The target is an antibiotic biosynthesis monooxygenase from Actinomycetota.

Target sequence: MILEHAWLTVIEGREAEFESAMAKAFAIIESAPGCHGAEVRRVVESLNYVLIVKWDSVKAHMEGFRTSPLFEEWRAATHHFYSEKPYVIHYSEPIAR

Starting antibody Fv, numbered sequentially along each chain: VH: QVQLQESGPGLVKPSETLSLTCTVSGFTSIIANDHWVRQAPGKGLEWLGVISVSGEPEYNTPFTSRLTISVDTSKNQFSLKLSSVTAADTAVYYCARQPVFGGPHWGQGTLVTVSS VL: EIVLTQSPDFQSVTPKEKVTITCRASQSLDNRFHWYQQKPDQSPKLLIKHVKKLMSGIPSRFSGSGSGTDFTLTINSLEAEDAATYYCQQSSDEPDTFGQGTKLEIK

A model of the two together, with the target as the first chain:
């Protein structure tokens, strides 16, 4: 299982509207095959957000979700709040202790 | 110092494919969005498209049938292919990296001439 | 496609004077509007991001303002090195587009 980390830059002044829209949009991405949960957090030091999503694999995210009709619903619900294309990277399973 | 360098043929025949590579060097974040922009001689700037480090491209609408942008993270490179070129595709081609913090960083540009 | 129309196309100005360049969008924009400077034989340089955010290393004599369809780049007390072509750009709606450019020369 891997984590998607998306750094989100929201249009100044639209933060509250974005948070309300995102709260409704989680149902879209969480219904995607291979998704095991999503959360959004506001960055304490800036007007940015991070989206964190658990996926079965990078393929489940990039080839499964992003090529599906669910992604088009997700983009329609969220994309117009971003002032920049999201910055996306994936993290492995936790490093062993 | 982040540096971007465009490379590829400076002359391409009509109907063929224009192919360019941008090599990124110096201390840089891979968390970035990478862009291609062109400028025809004596004209303004035209945005062609963007690609993330995860390999997802977005293209300017007129180019969706002819343009392919790709990334090779192992070489710290991203590439442009524009098929079926005409004289209208003659331009200086720029690559640019917009990291999550800082930037953007631009290449110096490379002239590509489409001529028989 | 959003068309950006700059005014003027060309301006010849005296050092230390105030310069104003305008950009009008064919439809209302949010803050995804930016200003670039390009000197001859050089790549474009981002001056101002999101209407008014001055990029690091850009002199404070540059400023941006505007909303909706009307945006302005201001250079307070022009200096000789400010001779360049200036472009507005929007990323509010795909495709990203640039204005036609404003060439600024020093008298």
């Amino acid at each position: 299982m891997i984590l998607e980390h998306a750094w989100l830059t929201v249009i100044e002044g639209r933060e509250a509207e974005f948070e309300s829209a995102m709260a409704k949009a989680f149902a879209i991405i969480e219904s995607a095959p291979g998704c095991h949960g999503a959360e959004v957090r506001r960055v304490v030091e800036s007007l940015n957000y991070v989206l964190i999503v658990k996926w079965d694999s990078v393929k489940a995210h990039m080839e499964g979700f992003r090529t599906s009709p669910l992604f088009e619903e997700w983009r329609a619900a969220t994309h117009h709040f971003y002032s920049e294309k999201p910055y996306v990277i994936h993290y492995s399973e936790p490093i062993a202790r | 110092q982040v540096q971007l360098q465009e490379s590829g043929p400076g002359l391409v025949k009509p109907s063929e494919t224009l192919s360019l590579t941008c090599t990124v060097s110096g201390f840089t974040s891979i968390i970035a969005n990478d862009h291609w922009v062109r400028q025809a001689p004596g004209k303004g700037l035209e945005w062609l498209g963007v690609i993330s480090v995860s390999g997802e491209p977005e293209y300017n609408t007129p180019f969706t049938s002819r343009l392919t942008i790709s990334v090779d993270t192992s070489k710290n490179q991203f590439s442009l292919k524009l098929s079926s070129v005409t004289a209208a595709d003659t331009a200086v081609y720029y690559c640019a990296r917009q990291p999550v913090f800082g930037g953007p960083h631009w290449g110096q540009g490379t002239l590509v001439t489409v001529s028989s | 496609e959003i068309v950006l129309t700059q005014s003027p196309d060309f301006q010849s100005v005296t050092p230390k004077e105030k310069v104003t360049i305008t950009c009008r969008a064919s439809q209302s924009l949010d803050n995804r509007f930016h200003w670039y400077q390009q000197k001859p034989d050089q790549s474009p340089k981002l001056l101002i991001k999101h209407v008014k955010k001055l990029m690091s290393g850009i002199p404070s004599r540059f400023s941006g303002s505007g909303s909706g369809t009307d945006f302005t780049l201001t250079i307070n007390s022009l200096e000789a090195e400010d001779a360049a072509t200036y472009y507005c750009q929007q990323s509010s709606d795909e495709p990203d587009t640039f204005g036609q450019g404003t060439k600024l020369e020093i008298k």

All structures and outcomes below are computed predictions, and none has been measured in the laboratory.

The first trial changes H:Ser54 to Phe and L:Asn31 to Asp (H: and L: mark the antibody's heavy and light chains; residues without a prefix are the target's). The serine, in CDR-H2, grazes Met62, Val88 and His90, while the asparagine, in CDR-L1, lies just within reach of Ile11, Glu12 and Ser83. By the model, the variant is far less likely to bind, so the starting design remains the incumbent, the best design so far. No reliable complex emerges. The phenyl ring may be too bulky, or the new carboxylate may repel Glu12, but the two effects cannot be separated.

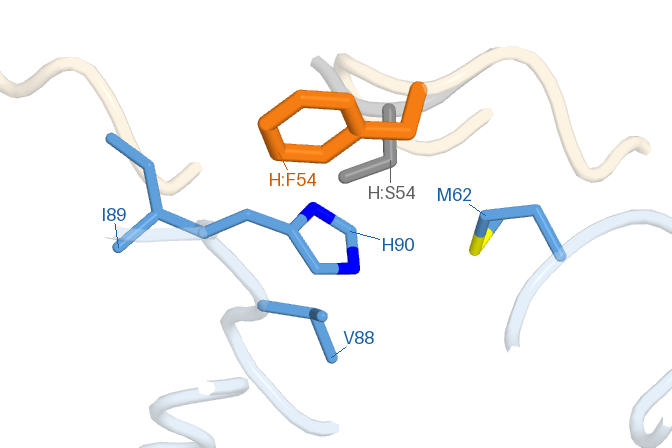
H:Ser54 to Phe, overlaid on the earlier pose near Met62, Val88 and His90, with the old side chain gray, the new one orange and target residues blue. Here and below, any dashes link polar atoms that lie close in one sampled model; the text goes by what most predictions agree on, which may be fewer bonds.

Trial 2 shortens two acidic side chains in CDR-H2, changing H:Glu56 to Asp and H:Glu58 to Asp. Both glutamates form salt bridges with Lys85, and H:Glu56 also pairs with Arg66 and rests against it and Met62. The result is superior by the score and becomes the incumbent. H:Asp56 gives up Met62 but keeps its salt bridges and adds a backbone hydrogen bond with Lys85, while H:Asp58 pairs with both Arg75 and Lys85. Aspartate carries the same charge on a less flexible arm, which may suit this basic patch.

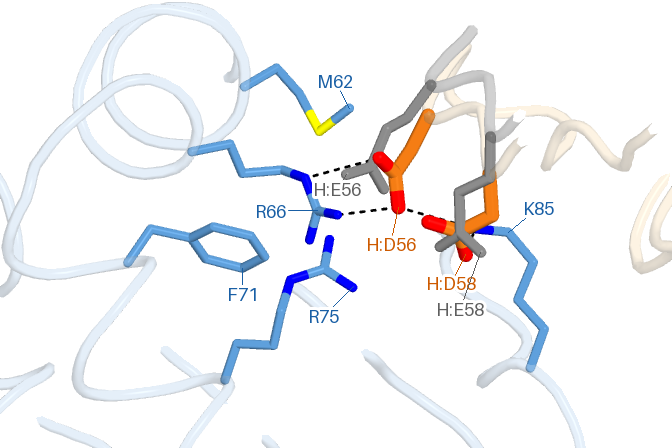
H:Glu56 to Asp and H:Glu58 to Asp, with the target's Met62, Arg66, Arg75 and Lys85.

Trial 3 changes H:Ser54 to Leu and H:Asp56 to Gln. In the incumbent, the serine touches Met62 and hydrogen-bonds to the Val88 backbone, and the aspartate bridges Arg66 and Lys85. The pair is predicted to be deleterious and is dropped. H:Leu54 lies against Met62 and Val88, and H:Gln56 contacts Met62 and bonds to its backbone. Elsewhere, L:Arg32 gains packing with Tyr82 and L:Glu94 a salt bridge with Lys85. These gains probably fail to repay the ion pairs lost when an acid becomes a neutral amide, although the leucine may share the blame.

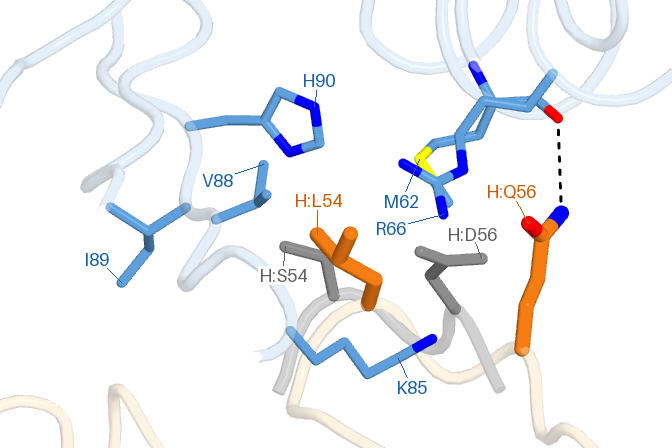
H:Ser54 to Leu and H:Asp56 to Gln, shown with Met62, Arg66, Lys85 and Val88.

In trial 4, the substitutions are H:Ala32 to Met in CDR-H1 and H:Pro99 to Trp in CDR-H3. Each original residue only brushes Tyr87. The variant is far inferior by the score and is set aside. The model cannot place it with confidence, so contacts offer no explanation. Two much larger side chains, together with the loss of proline's backbone constraint, could distort the loops facing Tyr87.

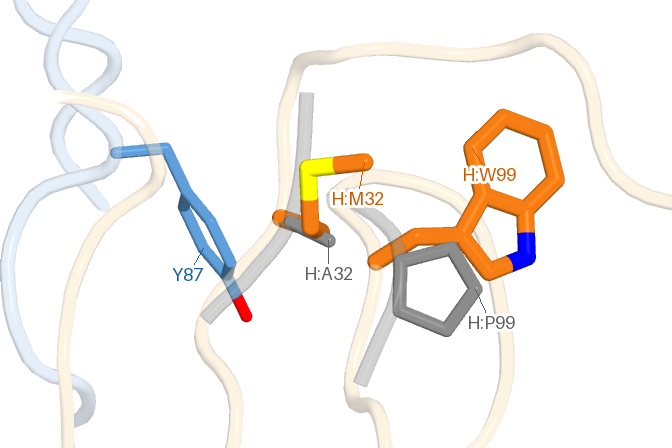
H:Ala32 to Met and H:Pro99 to Trp beside the target's Tyr87.

Trial 5 changes L:Asn31 to Tyr and L:His50 to Thr. The asparagine skims Ile11, Glu12 and Ser83, and the histidine, in CDR-L2, sits against Ser83. This design is less likely to bind, by the model, and the incumbent stands. The tyrosine finds no lasting partner, and the threonine hardly reaches Ser83. A plausible reading is that useful packing is surrendered with nothing to replace it.

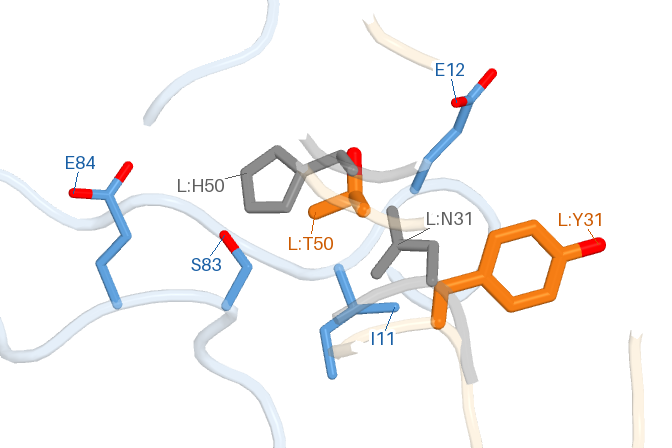
L:Asn31 to Tyr and L:His50 to Thr, with Ile11, Glu12, Ser83 and Glu84.

Trial 6 makes a single substitution in CDR-L3, L:Glu94 to Ser, at a residue with no consistent target contact in the incumbent. It is predicted to be neutral and is not carried forward. The serine also stays clear of the target, which probably explains why removing a charge here matters so little.

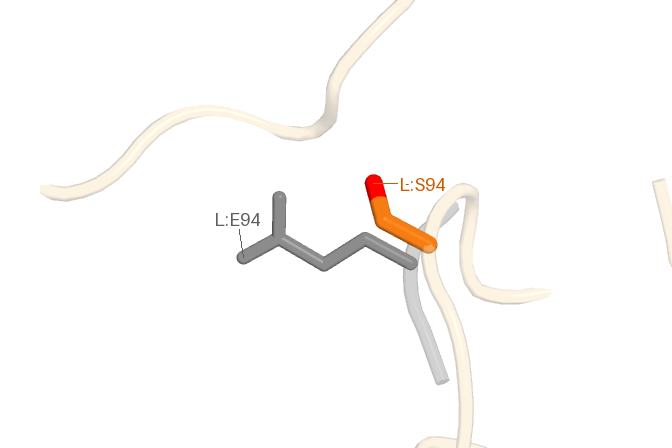
L:Glu94 to Ser, with no target residue near enough to be drawn.

Trial 7 changes H:Asn33 to Gln in CDR-H1. The asparagine hydrogen-bonds to the backbone of Lys85 and nestles against Lys85 and Tyr87. By the score, the variant is inferior, and it is not kept. Glutamine preserves these contacts and adds a hydrogen bond to the Pro86 backbone, so the contacts do not explain the decline. An extra hydrogen bond does not guarantee a better prediction.

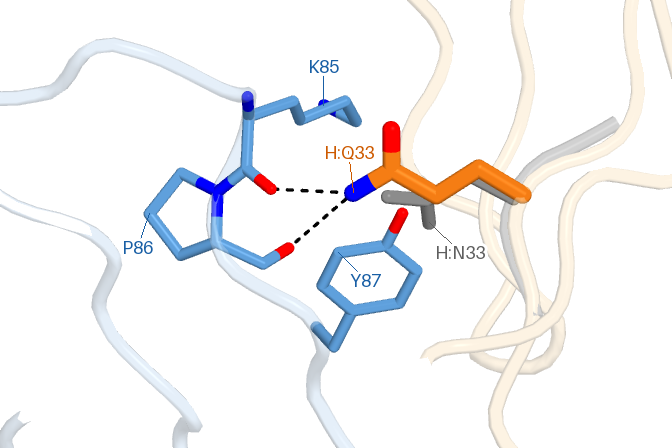
H:Asn33 to Gln next to Lys85, Pro86 and Tyr87.

Trial 8 combines H:Asn33 to Gln with L:Arg32 to Tyr. The asparagine engages Lys85 and Tyr87 as before, while the arginine, in CDR-L1, touches Ile11 and Ser83 and hydrogen-bonds to the Tyr82 backbone. The combination is predicted to be strongly deleterious and is discarded. It yields no trustworthy binding geometry. Because the glutamine alone costs less, the tyrosine probably adds to the damage, perhaps because a rigid ring cannot reach the backbone as the flexible arginine does.

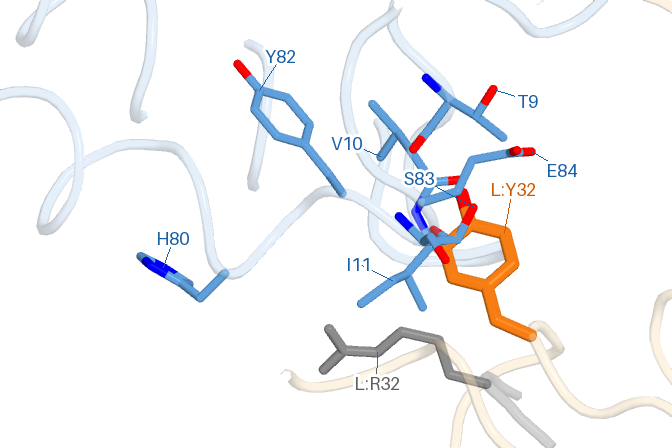
L:Arg32 to Tyr, overlaid on the earlier pose near Ile11, His80, Tyr82 and Ser83.

Trial 9 combines H:Asn33 to Gln with H:Ser54 to Ile. The asparagine again starts against Lys85 and Tyr87, and the serine against Met62, with its hydrogen bond to the Val88 backbone. By the model, this design is more likely to bind, and both substitutions enter the incumbent. H:Ile54 trades the hydrogen bond for packing across Met62, Val88 and His90. H:Gln33 bonds to the Lys85 and Pro86 backbones, and H:Asp56 loses its packing against Arg66. Comparison with trial 7 points to the isoleucine as the source of the gain, presumably because it covers a largely nonpolar patch.

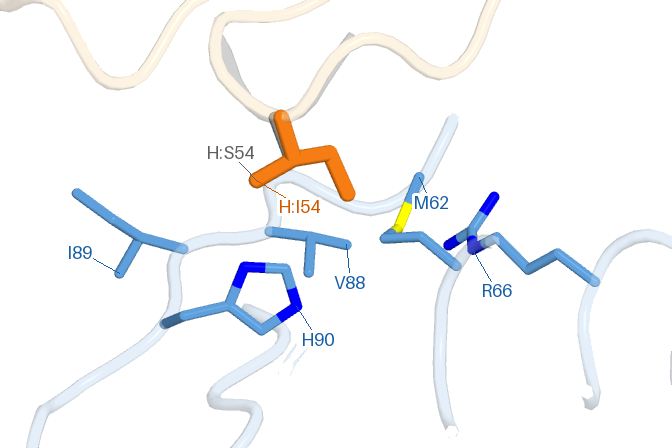
H:Ser54 to Ile among Met62, Val88, Ile89 and His90.

Trial 10 changes H:Ile54 to Leu and L:Asp30 to Gly. The isoleucine covers Met62, Val88 and His90, and the aspartate, in CDR-L1, makes glancing contact with Ile11. The variant is much inferior by the score, leaving the incumbent in place. Its position on the target is unresolved. Leucine branches farther from the backbone and may fit less well, while glycine may loosen its loop; either could be responsible.

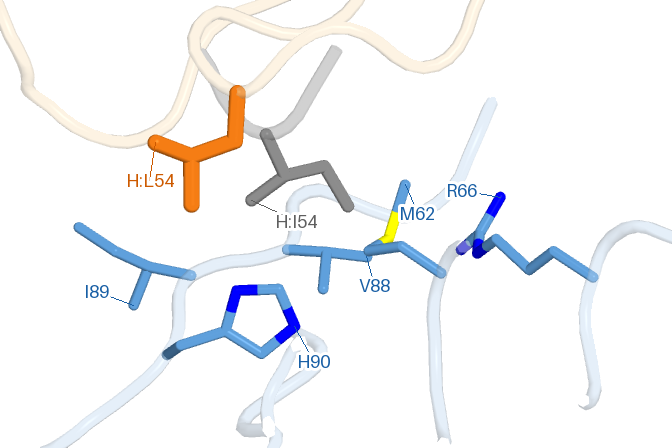
H:Ile54 to Leu, overlaid on the earlier pose near Met62, Val88 and His90.

Trial 11 alters two neighbors, H:Ala32 to Leu and H:Gln33 to Glu. The alanine lies at the edge of Tyr87, and the glutamine bonds to the backbones of Lys85 and Pro86. Binding becomes far less likely, by the model, and neither substitution is retained. There is no dependable structure to inspect. Glutamate lacks the amide that lets glutamine donate hydrogen bonds to backbone carbonyls, which offers one explanation; crowding by leucine offers another.

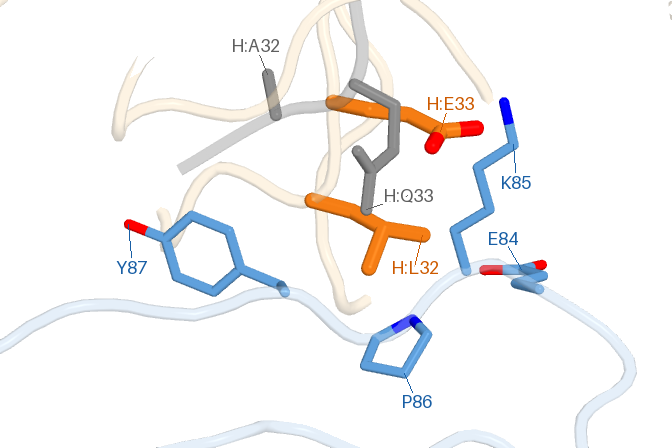
H:Ala32 to Leu and H:Gln33 to Glu, with Glu84, Lys85, Pro86 and Tyr87.

Trial 12 changes H:Pro99 to Thr and L:Arg32 to Trp. The proline lightly touches Tyr87, and the arginine lies along Ile11 and Ser83. The prediction is strongly deleterious, so the incumbent is unchanged. The model settles on no convincing arrangement. As in trial 8, an aromatic ring may be a poor replacement for arginine, though removing the proline could also reshape CDR-H3.

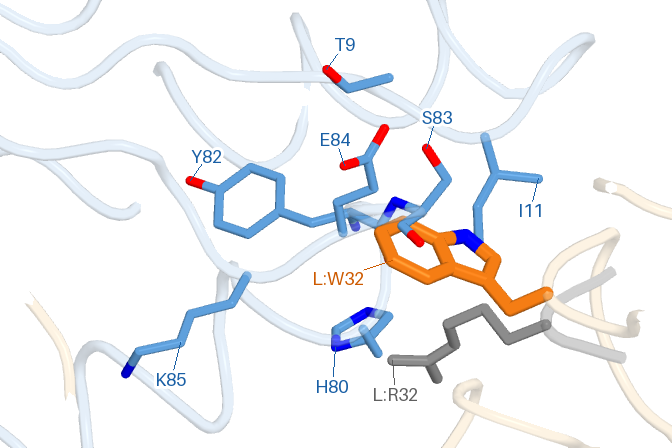
L:Arg32 to Trp, overlaid on the earlier pose near Ile11, Tyr82, Ser83 and Glu84.

Trial 13 changes only H:Ile54 to Thr, at the residue covering Met62, Val88 and His90. The design is far inferior by the score and is rejected. Threonine touches the same residues, so the identity of the partners does not explain the loss. It shares isoleucine's branching but is smaller and polar, which suggests that this patch rewards the amount of nonpolar surface buried against it.

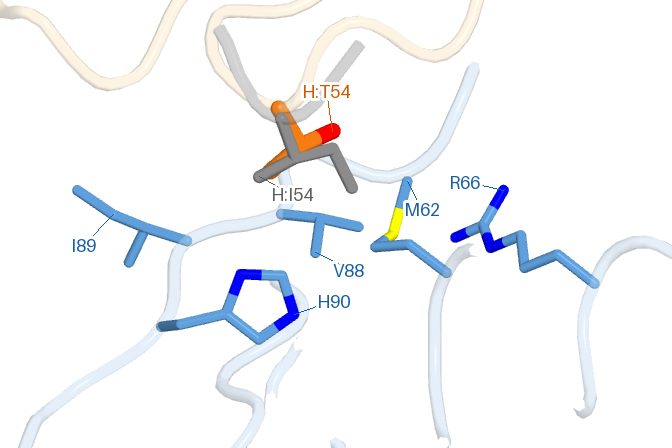
H:Ile54 to Thr, shown with Met62, Val88, Ile89 and His90.

Trial 14 changes L:Asp30 to Glu, lengthening a side chain that scarcely meets Ile11. The substitution is predicted to be beneficial and joins the incumbent. L:Glu30 now rests against Ile11 and forms a salt bridge with Arg14. Elsewhere, L:His50 gains contact with Glu84, while packing is lost between H:Val50 and Lys85 and between L:Arg32 and Ile11. The extra methylene probably supplies the reach needed for Arg14. Set beside trial 2, this suggests that the preferred length of an acid depends on where its partner sits.

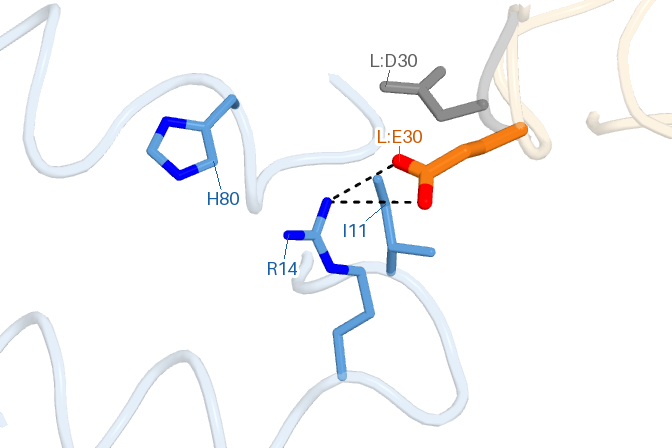
L:Asp30 to Glu with the target's Ile11, Arg14 and His80.

Trial 15 changes H:Gln33 to Tyr. The glutamine fits against Lys85 and Tyr87 while bonding to the Lys85 and Pro86 backbones. By the model, the variant is much less likely to bind, and glutamine stays. No credible complex is produced. The ring is probably too large for a site that accommodates asparagine or glutamine, and it is unlikely to reproduce their hydrogen bonds.

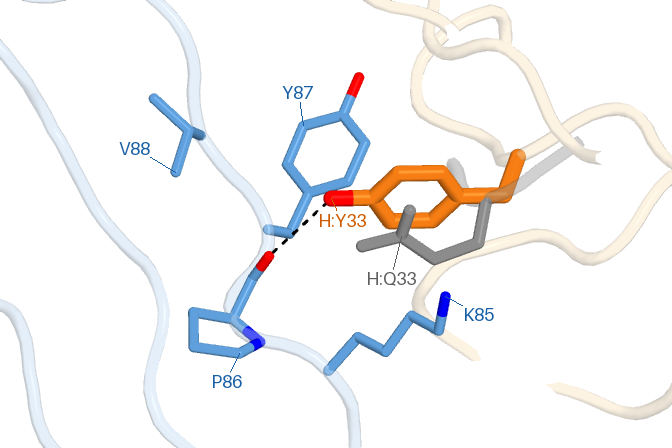
H:Gln33 to Tyr near Lys85, Pro86, Tyr87 and Val88.

Trial 16 pairs H:Pro99 to Leu with L:Arg32 to Tyr. The proline has marginal contact with Tyr87, and the arginine now bonds to the backbones of His80 and Tyr82 while leaning on Ser83. The pair is predicted to be highly deleterious and is not adopted. The binding mode is again uncertain. Losing arginine's hydrogen bonds is a plausible cause, but the effect of replacing proline is not isolated.

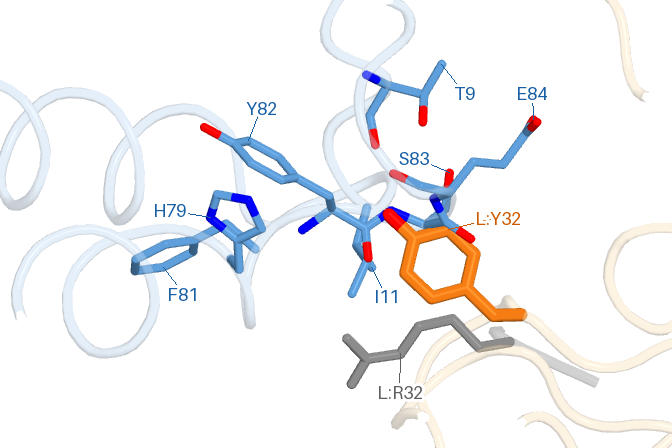
L:Arg32 to Tyr, overlaid on the earlier pose near Ile11, His79, Tyr82 and Ser83.

Trial 17 changes H:Gln98 to Lys in CDR-H3, where the glutamine just reaches Tyr87. The variant is about level by the score, and the incumbent is retained. Lysine makes the same faint contact, and the framework residue L:Lys49 loses its salt bridge with Glu84. The substituted side chain seems peripheral enough to tolerate a positive charge.

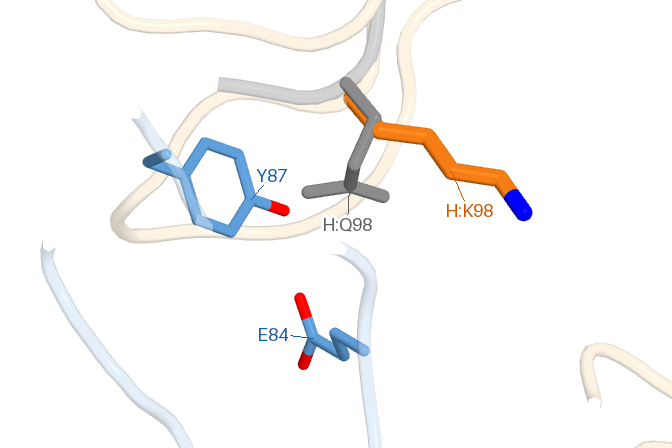
H:Gln98 to Lys, with the target's Glu84 and Tyr87.

The best design overall is the incumbent from trial 14. It carries H:Asn33 to Gln, H:Ser54 to Ile, H:Glu56 to Asp, H:Glu58 to Asp and L:Asp30 to Glu. By the model, it is far more likely to bind than the starting design, and its interface is predicted with confidence.

Final sequence: VH: QVQLQESGPGLVKPSETLSLTCTVSGFTSIIAQDHWVRQAPGKGLEWLGVISVIGDPDYNTPFTSRLTISVDTSKNQFSLKLSSVTAADTAVYYCARQPVFGGPHWGQGTLVTVSS VL: EIVLTQSPDFQSVTPKEKVTITCRASQSLENRFHWYQQKPDQSPKLLIKHVKKLMSGIPSRFSGSGSGTDFTLTINSLEAEDAATYYCQQSSDEPDTFGQGTKLEIK

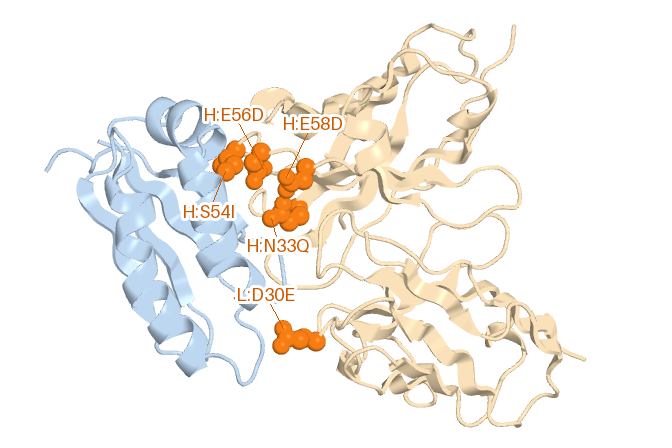
The whole final complex, with the target pale blue, the binder pale orange and the side chains that differ from the start as orange spheres.

Against this target, the predictions favor acids of suitable length opposite the basic residues. In the final complex, H:Asp56 pairs with Arg66 and Lys85, H:Asp58 with Lys85, and the longer L:Glu30 with Arg14. They also favor a branched, nonpolar side chain, H:Ile54, over Met62, Val88, Ile89 and His90.

The target's exposed backbone appears to call for slender hydrogen-bond donors: L:Arg32 at His80 and Tyr82, and H:Gln33 at Lys85 and Pro86, although glutamine is never shown to improve on asparagine. Around these, H:Ile31, H:Val100 and H:Phe101 cover the hydrophobic surface of Trp7, Tyr87 and Ile89, while L:Lys49 and L:His50 meet Glu84. Their roles rest mainly on the modelled structure, since none is varied alone.

The predictions argue most directly against a small polar replacement for H:Ile54 and an aromatic one for H:Gln33. With less certainty, because the substitutions come in pairs, they also discourage neutralizing H:Asp56, making H:Gln33 acidic, enlarging H:Ala32, replacing H:Pro99, and putting an aromatic ring in place of L:Arg32.